A tyrosine, the second of two side by side on a helix, marked one end of the site on the target, an Inovirus Gp2 family protein from Psychrobacter. From there the surface ran past charged and polar side chains to a patch of alanines and histidines.

The target sequence was: MRKQTKESSIKLNGKTLPVNTWGGKKGCYVEILEGIDDQMTTMLSHHDKVLMVRLDVHVHDRLADNEIMTDFIDRMRRWACGKYKKNKRLGYIWCRELSTDKGLHYHLVLLLNGNEVKSHYYVLEKAKQIAAHHAHRGYERVPHFGDDPMSMMIDRDIAGDYERAFEWASYLAKTRSKDNKHRSDKANNYQTSRIKPRLNEHGDIFKSGDDYKKAIAAKASRSKQTLPKTTATDKPLRMMTDAERQLPLFG

The starting design, an 89-residue minibinder, was: VDAEIRAVERQLRALDDATDAVVDAYFEGRPGFRLSDLPAFSARIGRAIADAKGSGNRRAALKAVLDAFHDERVRLYRRLYRLRRRRRR

Backbone model:
Amino acid sequence: MRKQTKESSIKLNGKTLPVNTWGGKKGCYVEILEGIDDQMTTMLSHHDKVLMVRLDVHVHDRLADNEIMTDFIDRMRRWACGKYKKNKRLGYIWCRELSTDKGLHYHLVLLLNGNEVKSHYYVLEKAKQIAAHHAHRGYERVPHFGDDPMSMMIDRDIAGDYERAFEWASYLAKTRSKDNKHRSDKANNYQTSRIKPRLNEHGDIFKSGDDYKKAIAAKASRSKQTLPKTTATDKPLRMMTDAERQLPLFG
Amino acid sequence: VDAEIRAVERQLRALDDATDAVVDAYFEGRPGFRLSDLPAFSARIGRAIADAKGSGNRRAALKAVLDAFHDERVRLYRRLYRLRRRRRR
């Protein structure tokens, strides 16, 4: 049995992070939690704001491999990096789950440069376009997405954003349905992006806005600095509200 | 058969362009865009656009238009698959 935790928190790399274990009723695989933390930290080392988008994909057919997800990630990455000039990478974590009656299900987290990508709506519509492309392959059922994807903006400089987003993403690490004993074979039941972190001058991961600000100031060589008073706001990372999801009709 | 395949491919490109225009207008901030300026592509899309003009719930109306685009996209890709199978013979 792979290592799991039922605790409401986990210590990773000197951090104590909340884990969605439903009060200990659900275990989470530690290996997957480590992968989530690794890629969240990595994306934030490159970008002071990261948009995290959760997507659920229903494949329905019991495919023996993860080729559909590999193709989806490749197409999504090419689109995102082509459309947004300063979005040079796509962070991701996906988990594969098998239903004995319903086929393959994937839970995805996508991580994008939050200075370029502000909303999950465009990401969802592009994901649907990519999934529809698989209809030309003659699959009996076209992969489809749930109707209620959500996103969180993670600001490196806002206390609590990382921890709340990690807890939200930790849902992917739940143990249920990942230990399906059916011979869906040797396919990995999760994968993460393998983006390398940005490092500071000491070889440590770029961890904070302070490190980022220092790097920008040094590069510009012209700096007029006024130390602001501490104005830290411990605002919780909020989900997009229904009002924020509404689109104005422009005439 | 080749002419039919090219026609479907043109329709798919136009549909993707229209989808991108809608999404760009509402998420990236293009004032002046109107759903009624879009081609209908299909009867379902035409109805969704028409219903959006009278809707008091703009989010639901936009979702219905995008859902109609998606259904047509899937239909066209399935036709493309069948046409390509016929050509390969």

All structures and binding outcomes described here were computed, not measured.

The binder's first helix met the tyrosine pair, with Asp24 hydrogen bonded to target Tyr122 and Phe27 against target Tyr121. Its third helix followed the target from Tyr121 to His136. Each round made one or two swaps in the parent sequence, meaning the best design so far.

Round 1 made Leu62Met in the third helix, and modeling suggested that the binder gained affinity. Neither side chain touched the target steadily, so although the binder shifted, direct contacts did not explain the gain. Met62 entered the parent sequence.

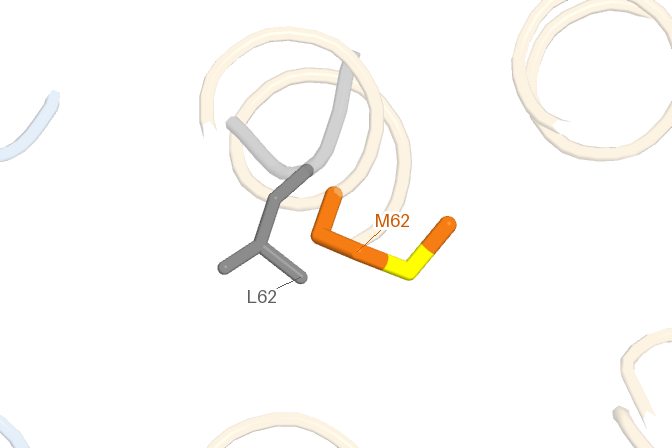
Leu62Met is shown with the old binder laid onto the new pose, the old side chain gray and the new orange, while target residues, blue in other close-ups, are too distant to appear. These views use one predicted model apiece and draw its polar contacts as dashes; the text counts only contacts that most of the models share.

In round 2, Thr19His/Arg73His probably impaired recognition of the target, per the model. In the first helix, binder position 19 moved from target Glu125 to Gln129. In the third, His73 kept arginine's contact with target Gln129 but lost Ala132. Binder Asp16 left Gln129, perhaps crowded out by the two rings, and a new salt bridge from binder Asp20 to target Lys126 did not rescue the pair.

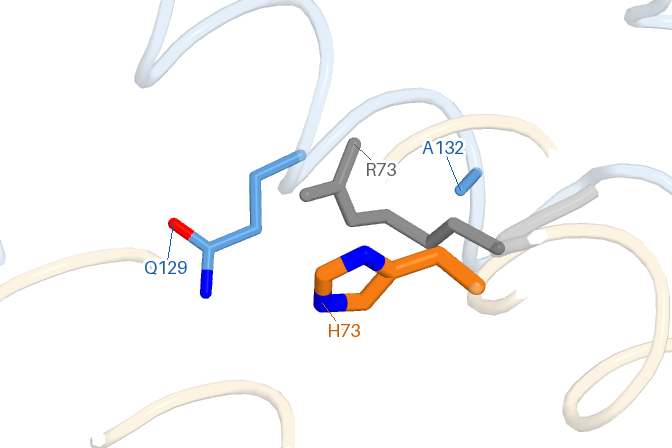
Arg73His is shown with target Gln129 and Ala132.

Given Arg78Tyr in round 3, the binder was predicted to bind worse. Late in the third helix, arginine had rested against target Ala135, and tyrosine reached both Ala135 and His136. The binder shifted and added contacts elsewhere, including a hydrogen bond from its Asp16 to target Gln129, so the contacts left the loss unexplained.

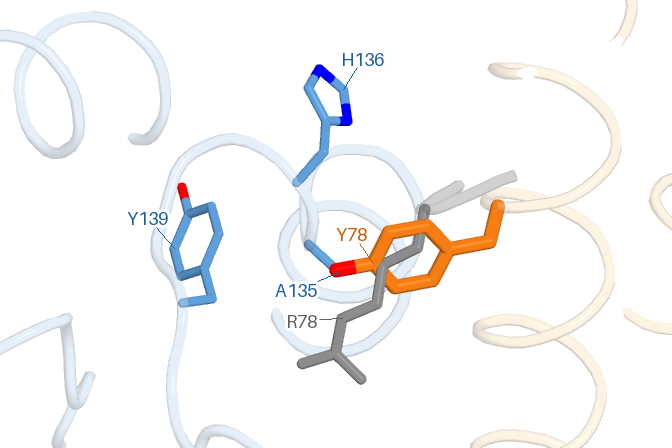
Arg78Tyr is shown with target Ala135, His136 and Tyr139.

Round 4 swapped in His70Ser, and the design ended up a weaker binder in the model. Midway along the third helix, histidine had leaned on target Lys128, whereas serine only grazed Lys128 and Val142. Binder Arg78 also lost target Ala135. Serine was probably too short to span the gap.

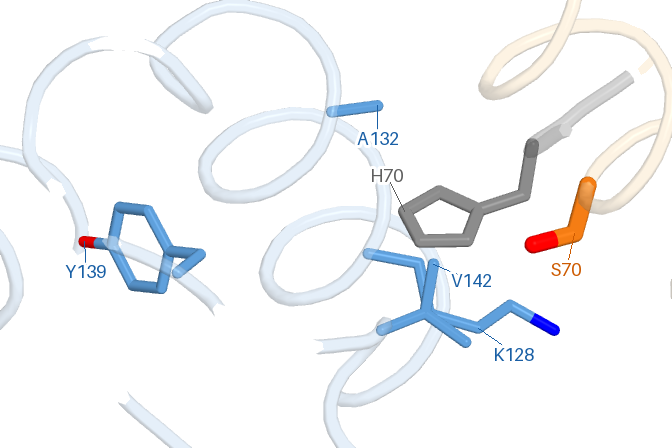
His70Ser is shown with target Lys128, Ala132, Tyr139 and Val142.

His70Gln/Arg78Leu, in round 5, was expected to strengthen the complex. Gln70 lay against target Lys128 and Val142 and hydrogen bonded to the Lys128 backbone, as a flexible, neutral amide readily can. Leu78 covered target His136 as well as Ala135, and binder Val74 settled onto target Ala132. Neither swap was tested alone, so the credit belonged to the pair, and both joined Met62 in the parent sequence.

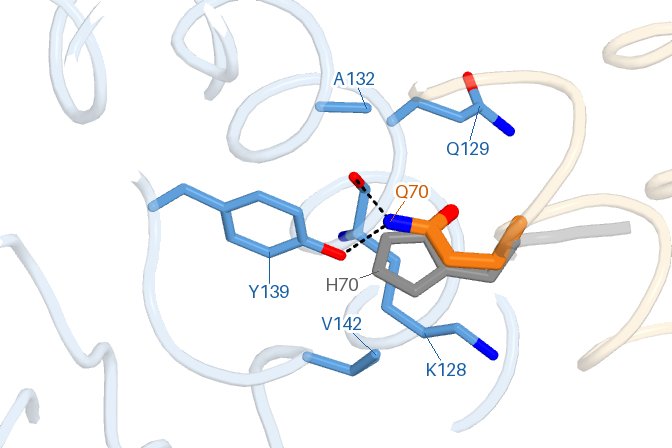
His70Gln is shown with target Lys128, Gln129, Ala132, Tyr139 and Val142.

Upon Leu78Phe/Tyr81Gly in round 6, modeling suggested a large loss of affinity. Leu78 had touched target Ala135 and His136, and Tyr81, a helical turn later, had touched His136. Neither replacement held a steady contact. Binder Tyr77 gained a hydrogen bond to target His133, but this apparently could not make up for releasing the target's loop.

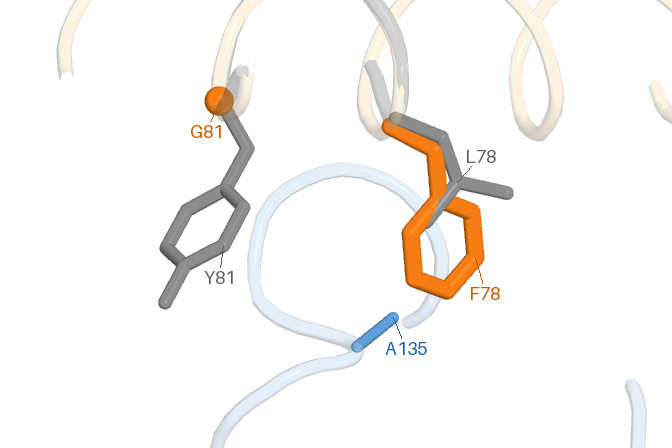
Leu78Phe/Tyr81Gly is shown with target Ala135, the old binder laid onto the new pose.

Per the model, Gln70Glu/Arg73Ile in round 7 probably impaired recognition severely. The variant could not be placed reliably, so its contacts were unknown. Glutamate lacks the amide hydrogens that glutamine can offer the backbone of target Lys128, and isoleucine lacks the reach that arginine had toward target Gln129 and Ala132. Either change could have mattered.

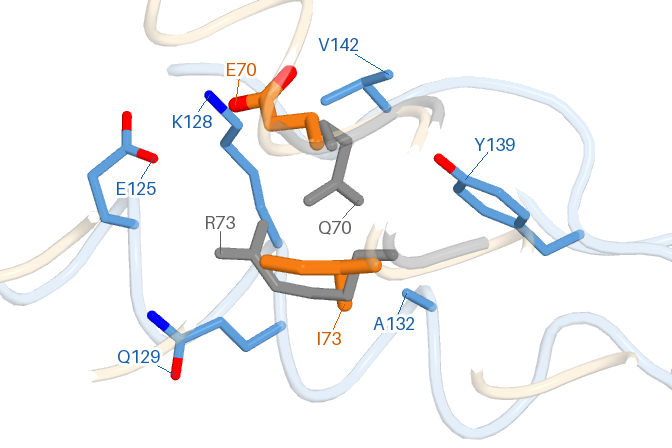
Gln70Glu/Arg73Ile is laid onto the earlier pose, near target Glu125, Lys128, Gln129, Ala132 and Val142.

With Leu78Tyr in round 8, the binder was predicted to bind far worse. It shifted, and tyrosine kept leucine's contact with target Ala135 but lost His136. Together with rounds 3 and 6, this suggested that an aromatic ring fitted poorly beside the target's loop, even when it made contact.

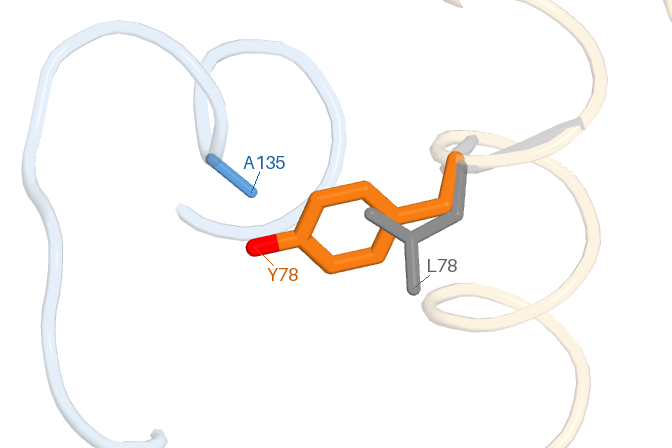
Leu78Tyr is shown with target Ala135, the old binder laid onto the new pose.

Round 9 swapped Asp24Pro/Phe27Leu into the first helix and gave a much weaker predicted binder. Pro24 still touched target Tyr122 but lacked aspartate's hydrogen bond, while Leu27 met target Tyr121 without an aromatic face. Binder Glu28 also lost its hydrogen bond to target Ser119. Proline may additionally have strained the helix, though the two swaps were never separated.

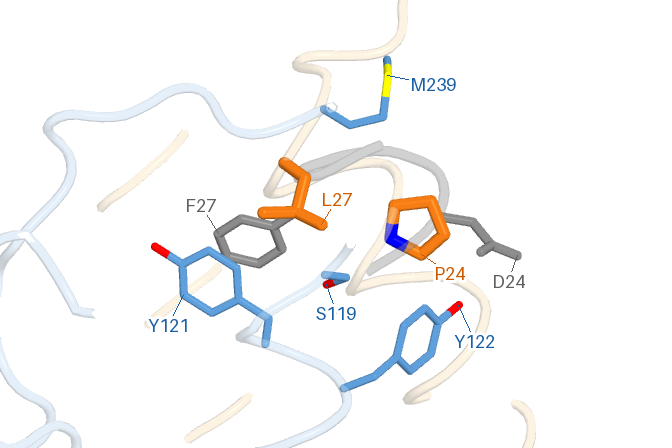
Asp24Pro/Phe27Leu is shown with target Ser119, Tyr121 and Tyr122, the old binder laid onto the new pose.

Glu28Leu, in round 10, was expected to leave the complex about as stable as before. Leucine preserved this first-helix position's contact with target Tyr122 and gave up the hydrogen bond to target Ser119. That bond was perhaps worth little, or extra nonpolar contact offset its loss. The parent sequence kept Glu28.

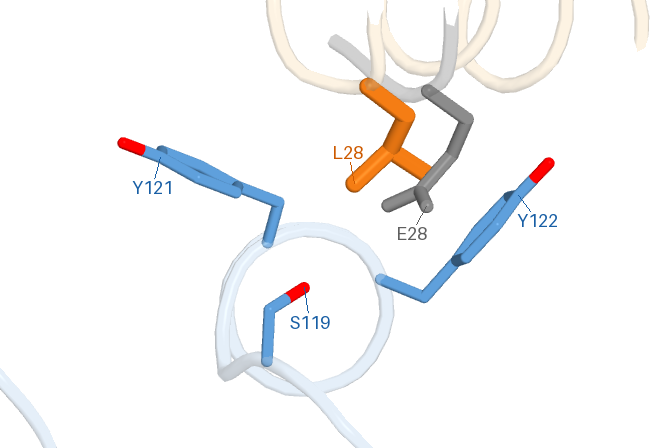
Glu28Leu is shown with target Ser119, Tyr121 and Tyr122.

Round 11 made Gln70Lys/Tyr77Phe in the third helix, and modeling suggested that affinity fell sharply. No dependable arrangement of the complex emerged. Lysine may have been repelled by target Lys128, where glutamine had bonded, while phenylalanine removed the hydroxyl from a ring that had lain on target Ala132 and His133. Their separate costs remained unknown.

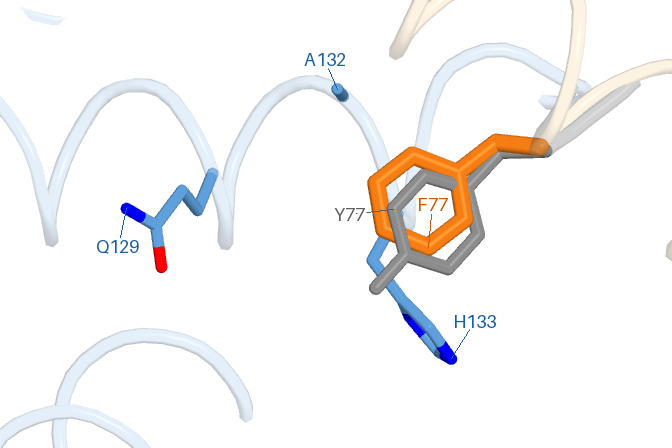
Tyr77Phe is laid onto the earlier pose, near target Gln129, Ala132 and His133.

In round 12, Val23Leu probably left recognition intact, per the model. In the first helix, valine had touched target Tyr122, and the longer leucine reached Tyr121 and Glu125 too. The shifted binder also met target Met240 and Phe250, but its Glu28 lost the bond to target Ser119. Broader contact brought no clear benefit, and Val23 stayed.

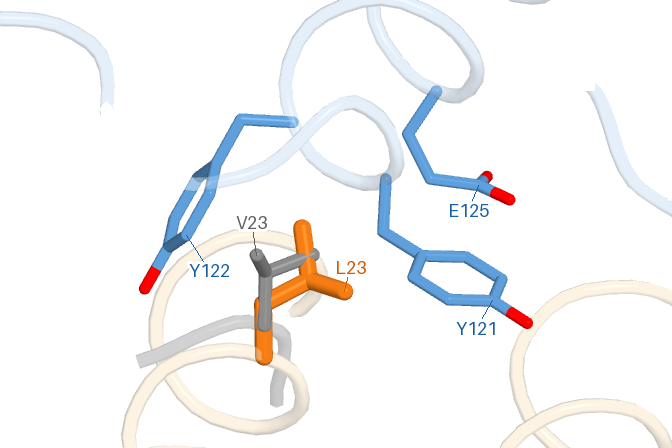
Val23Leu is shown with target Tyr121, Tyr122 and Glu125, the old binder laid onto the new pose.

Given Asp20Tyr/Val74Leu in round 13, the binder was predicted to bind worse. Position 20 in the first helix still met target Tyr122, and position 74 in the third still met target Ala132. However, binder Leu78 lost target Ala135 and His136, while binder Arg73 gained target His133. The added bulk may have levered the third helix off the loop.

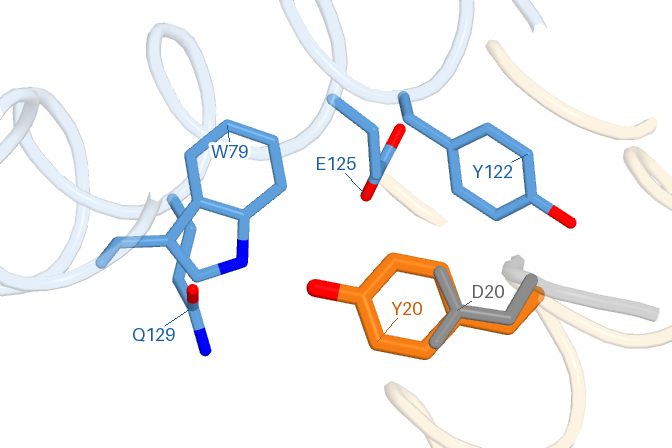
Asp20Tyr is shown with target Trp79, Tyr122, Glu125 and Gln129, the old binder laid onto the new pose.

Round 14 swapped in Tyr81Gly alone, and the design ended up a weaker binder in the model. Glycine had no side chain to lay against target His136, and binder Leu78 lost that histidine too, possibly because glycine loosened the helix. The penalty was smaller than in round 6, implying that Phe78 had added harm there.

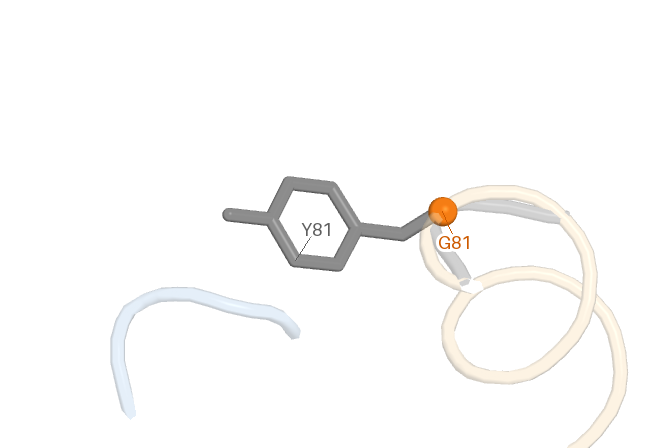
Tyr81Gly is shown with the old binder laid onto the new pose and no target residue near enough to draw.

Gly32Pro, in round 15, was expected to weaken the complex. Glycine, in the loop after the binder's first helix, had made no lasting contact. Proline touched target Phe250 and Gly251, and binder Phe33 formed a backbone hydrogen bond with target Leu249, but binder Glu28 lost its bond to target Ser119. The stiffer loop may have engaged the target's tail at the main site's expense.

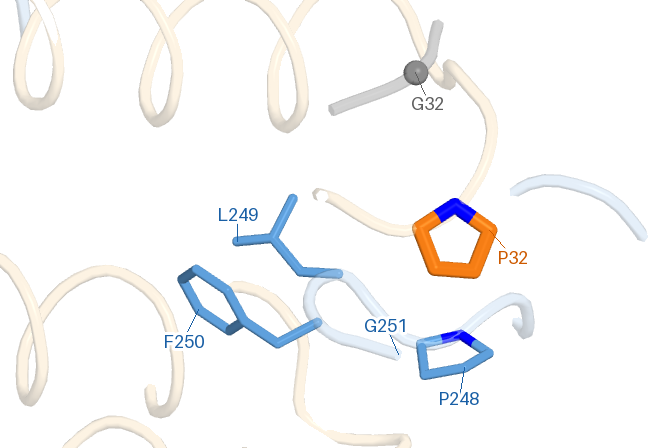
Gly32Pro is shown with target Pro248, Leu249, Phe250 and Gly251, the old binder laid onto the new pose.

Upon Phe27Asp/Tyr77Arg in round 16, modeling suggested a steep loss of affinity. Phe27 had rested on target Tyr121, and Tyr77 on target Ala132 and His133, but the variant's placement was too uncertain to assign contacts. Charged groups are costly to bury, and one or both were probably poor substitutes for the rings.

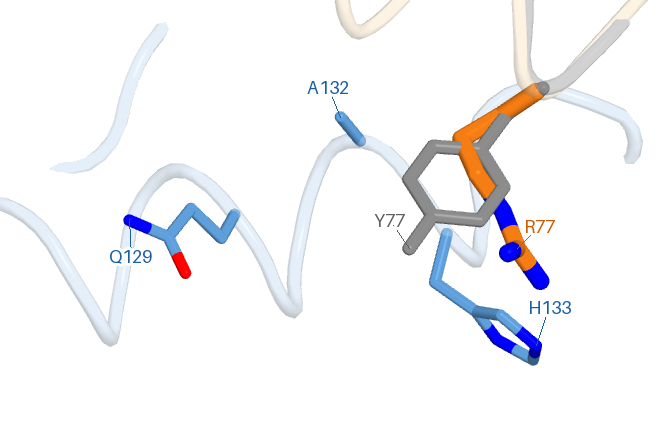
Tyr77Arg is laid onto the earlier pose, near target Gln129, Ala132 and His133.

Per the model, Glu28Asn/Val74Ser in round 17 probably impaired recognition greatly. No trustworthy pose remained to compare with Glu28 on target Ser119 and Tyr122, or Val74 on target Ala132. Since position 28 had tolerated leucine, suspicion fell on the polar serine facing alanine's methyl group, although asparagine could not be cleared.

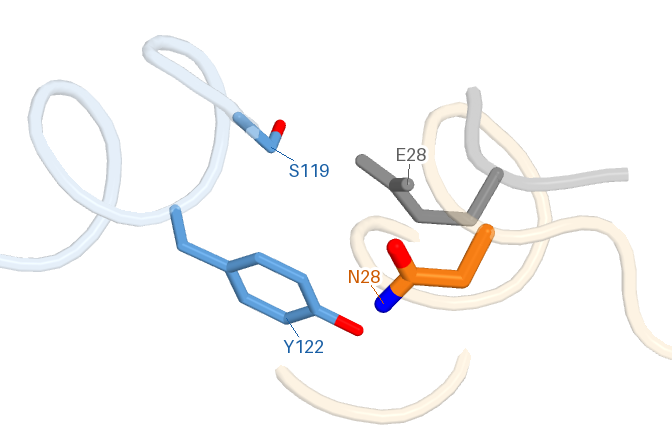
Glu28Asn is laid onto the earlier pose, near target Ser119 and Tyr122.

The best design was therefore the parent sequence from round 5, carrying Leu62Met/His70Gln/Arg78Leu. It was predicted to bind far better than the start, with a confidently modeled interface.

Its sequence was: VDAEIRAVERQLRALDDATDAVVDAYFEGRPGFRLSDLPAFSARIGRAIADAKGSGNRRAAMKAVLDAFQDERVRLYLRLYRLRRRRRR

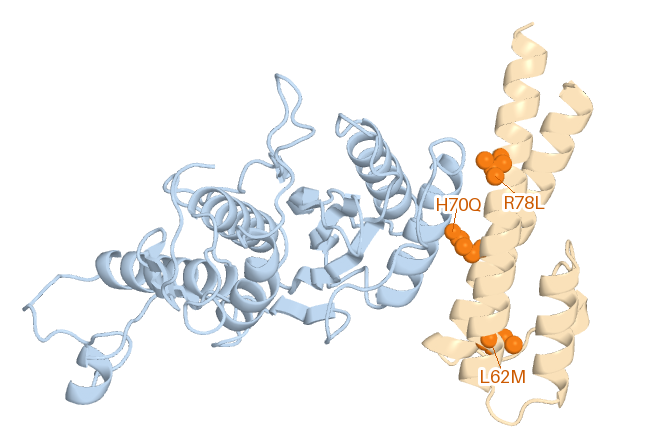
The whole final complex is shown with the target pale blue, the binder pale orange and the side chains that differ from the start as orange spheres.

The predictions favored a binder that held both ends of the site and its middle. At the target's tyrosine pair, they favored keeping binder Phe27 as an aromatic partner, with Asp24 and Arg59 supplying hydrogen bonds, while binder positions 23 and 28 each tolerated leucine. In the middle, the preferred design set a neutral amide, Gln70, against target Lys128, and placed the long Arg73, small nonpolar Val74 and aromatic Tyr77 around target Ala132. At target Ala135 and His136, it used aliphatic Leu78 backed by the ring of Tyr81. Binder Met62 was favored without any steady contact.

Single swaps in the binder argued against serine at 70, tyrosine at 78, glycine at 81 and proline at 32. Paired swaps warned, less specifically, against charge at 70, shorter side chains at 73, bulk or polarity at 74, proline at 24 and charged replacements for the rings at 27 and 77. Extra contacts alone, including those with the target's tail, were no assurance of better predicted binding.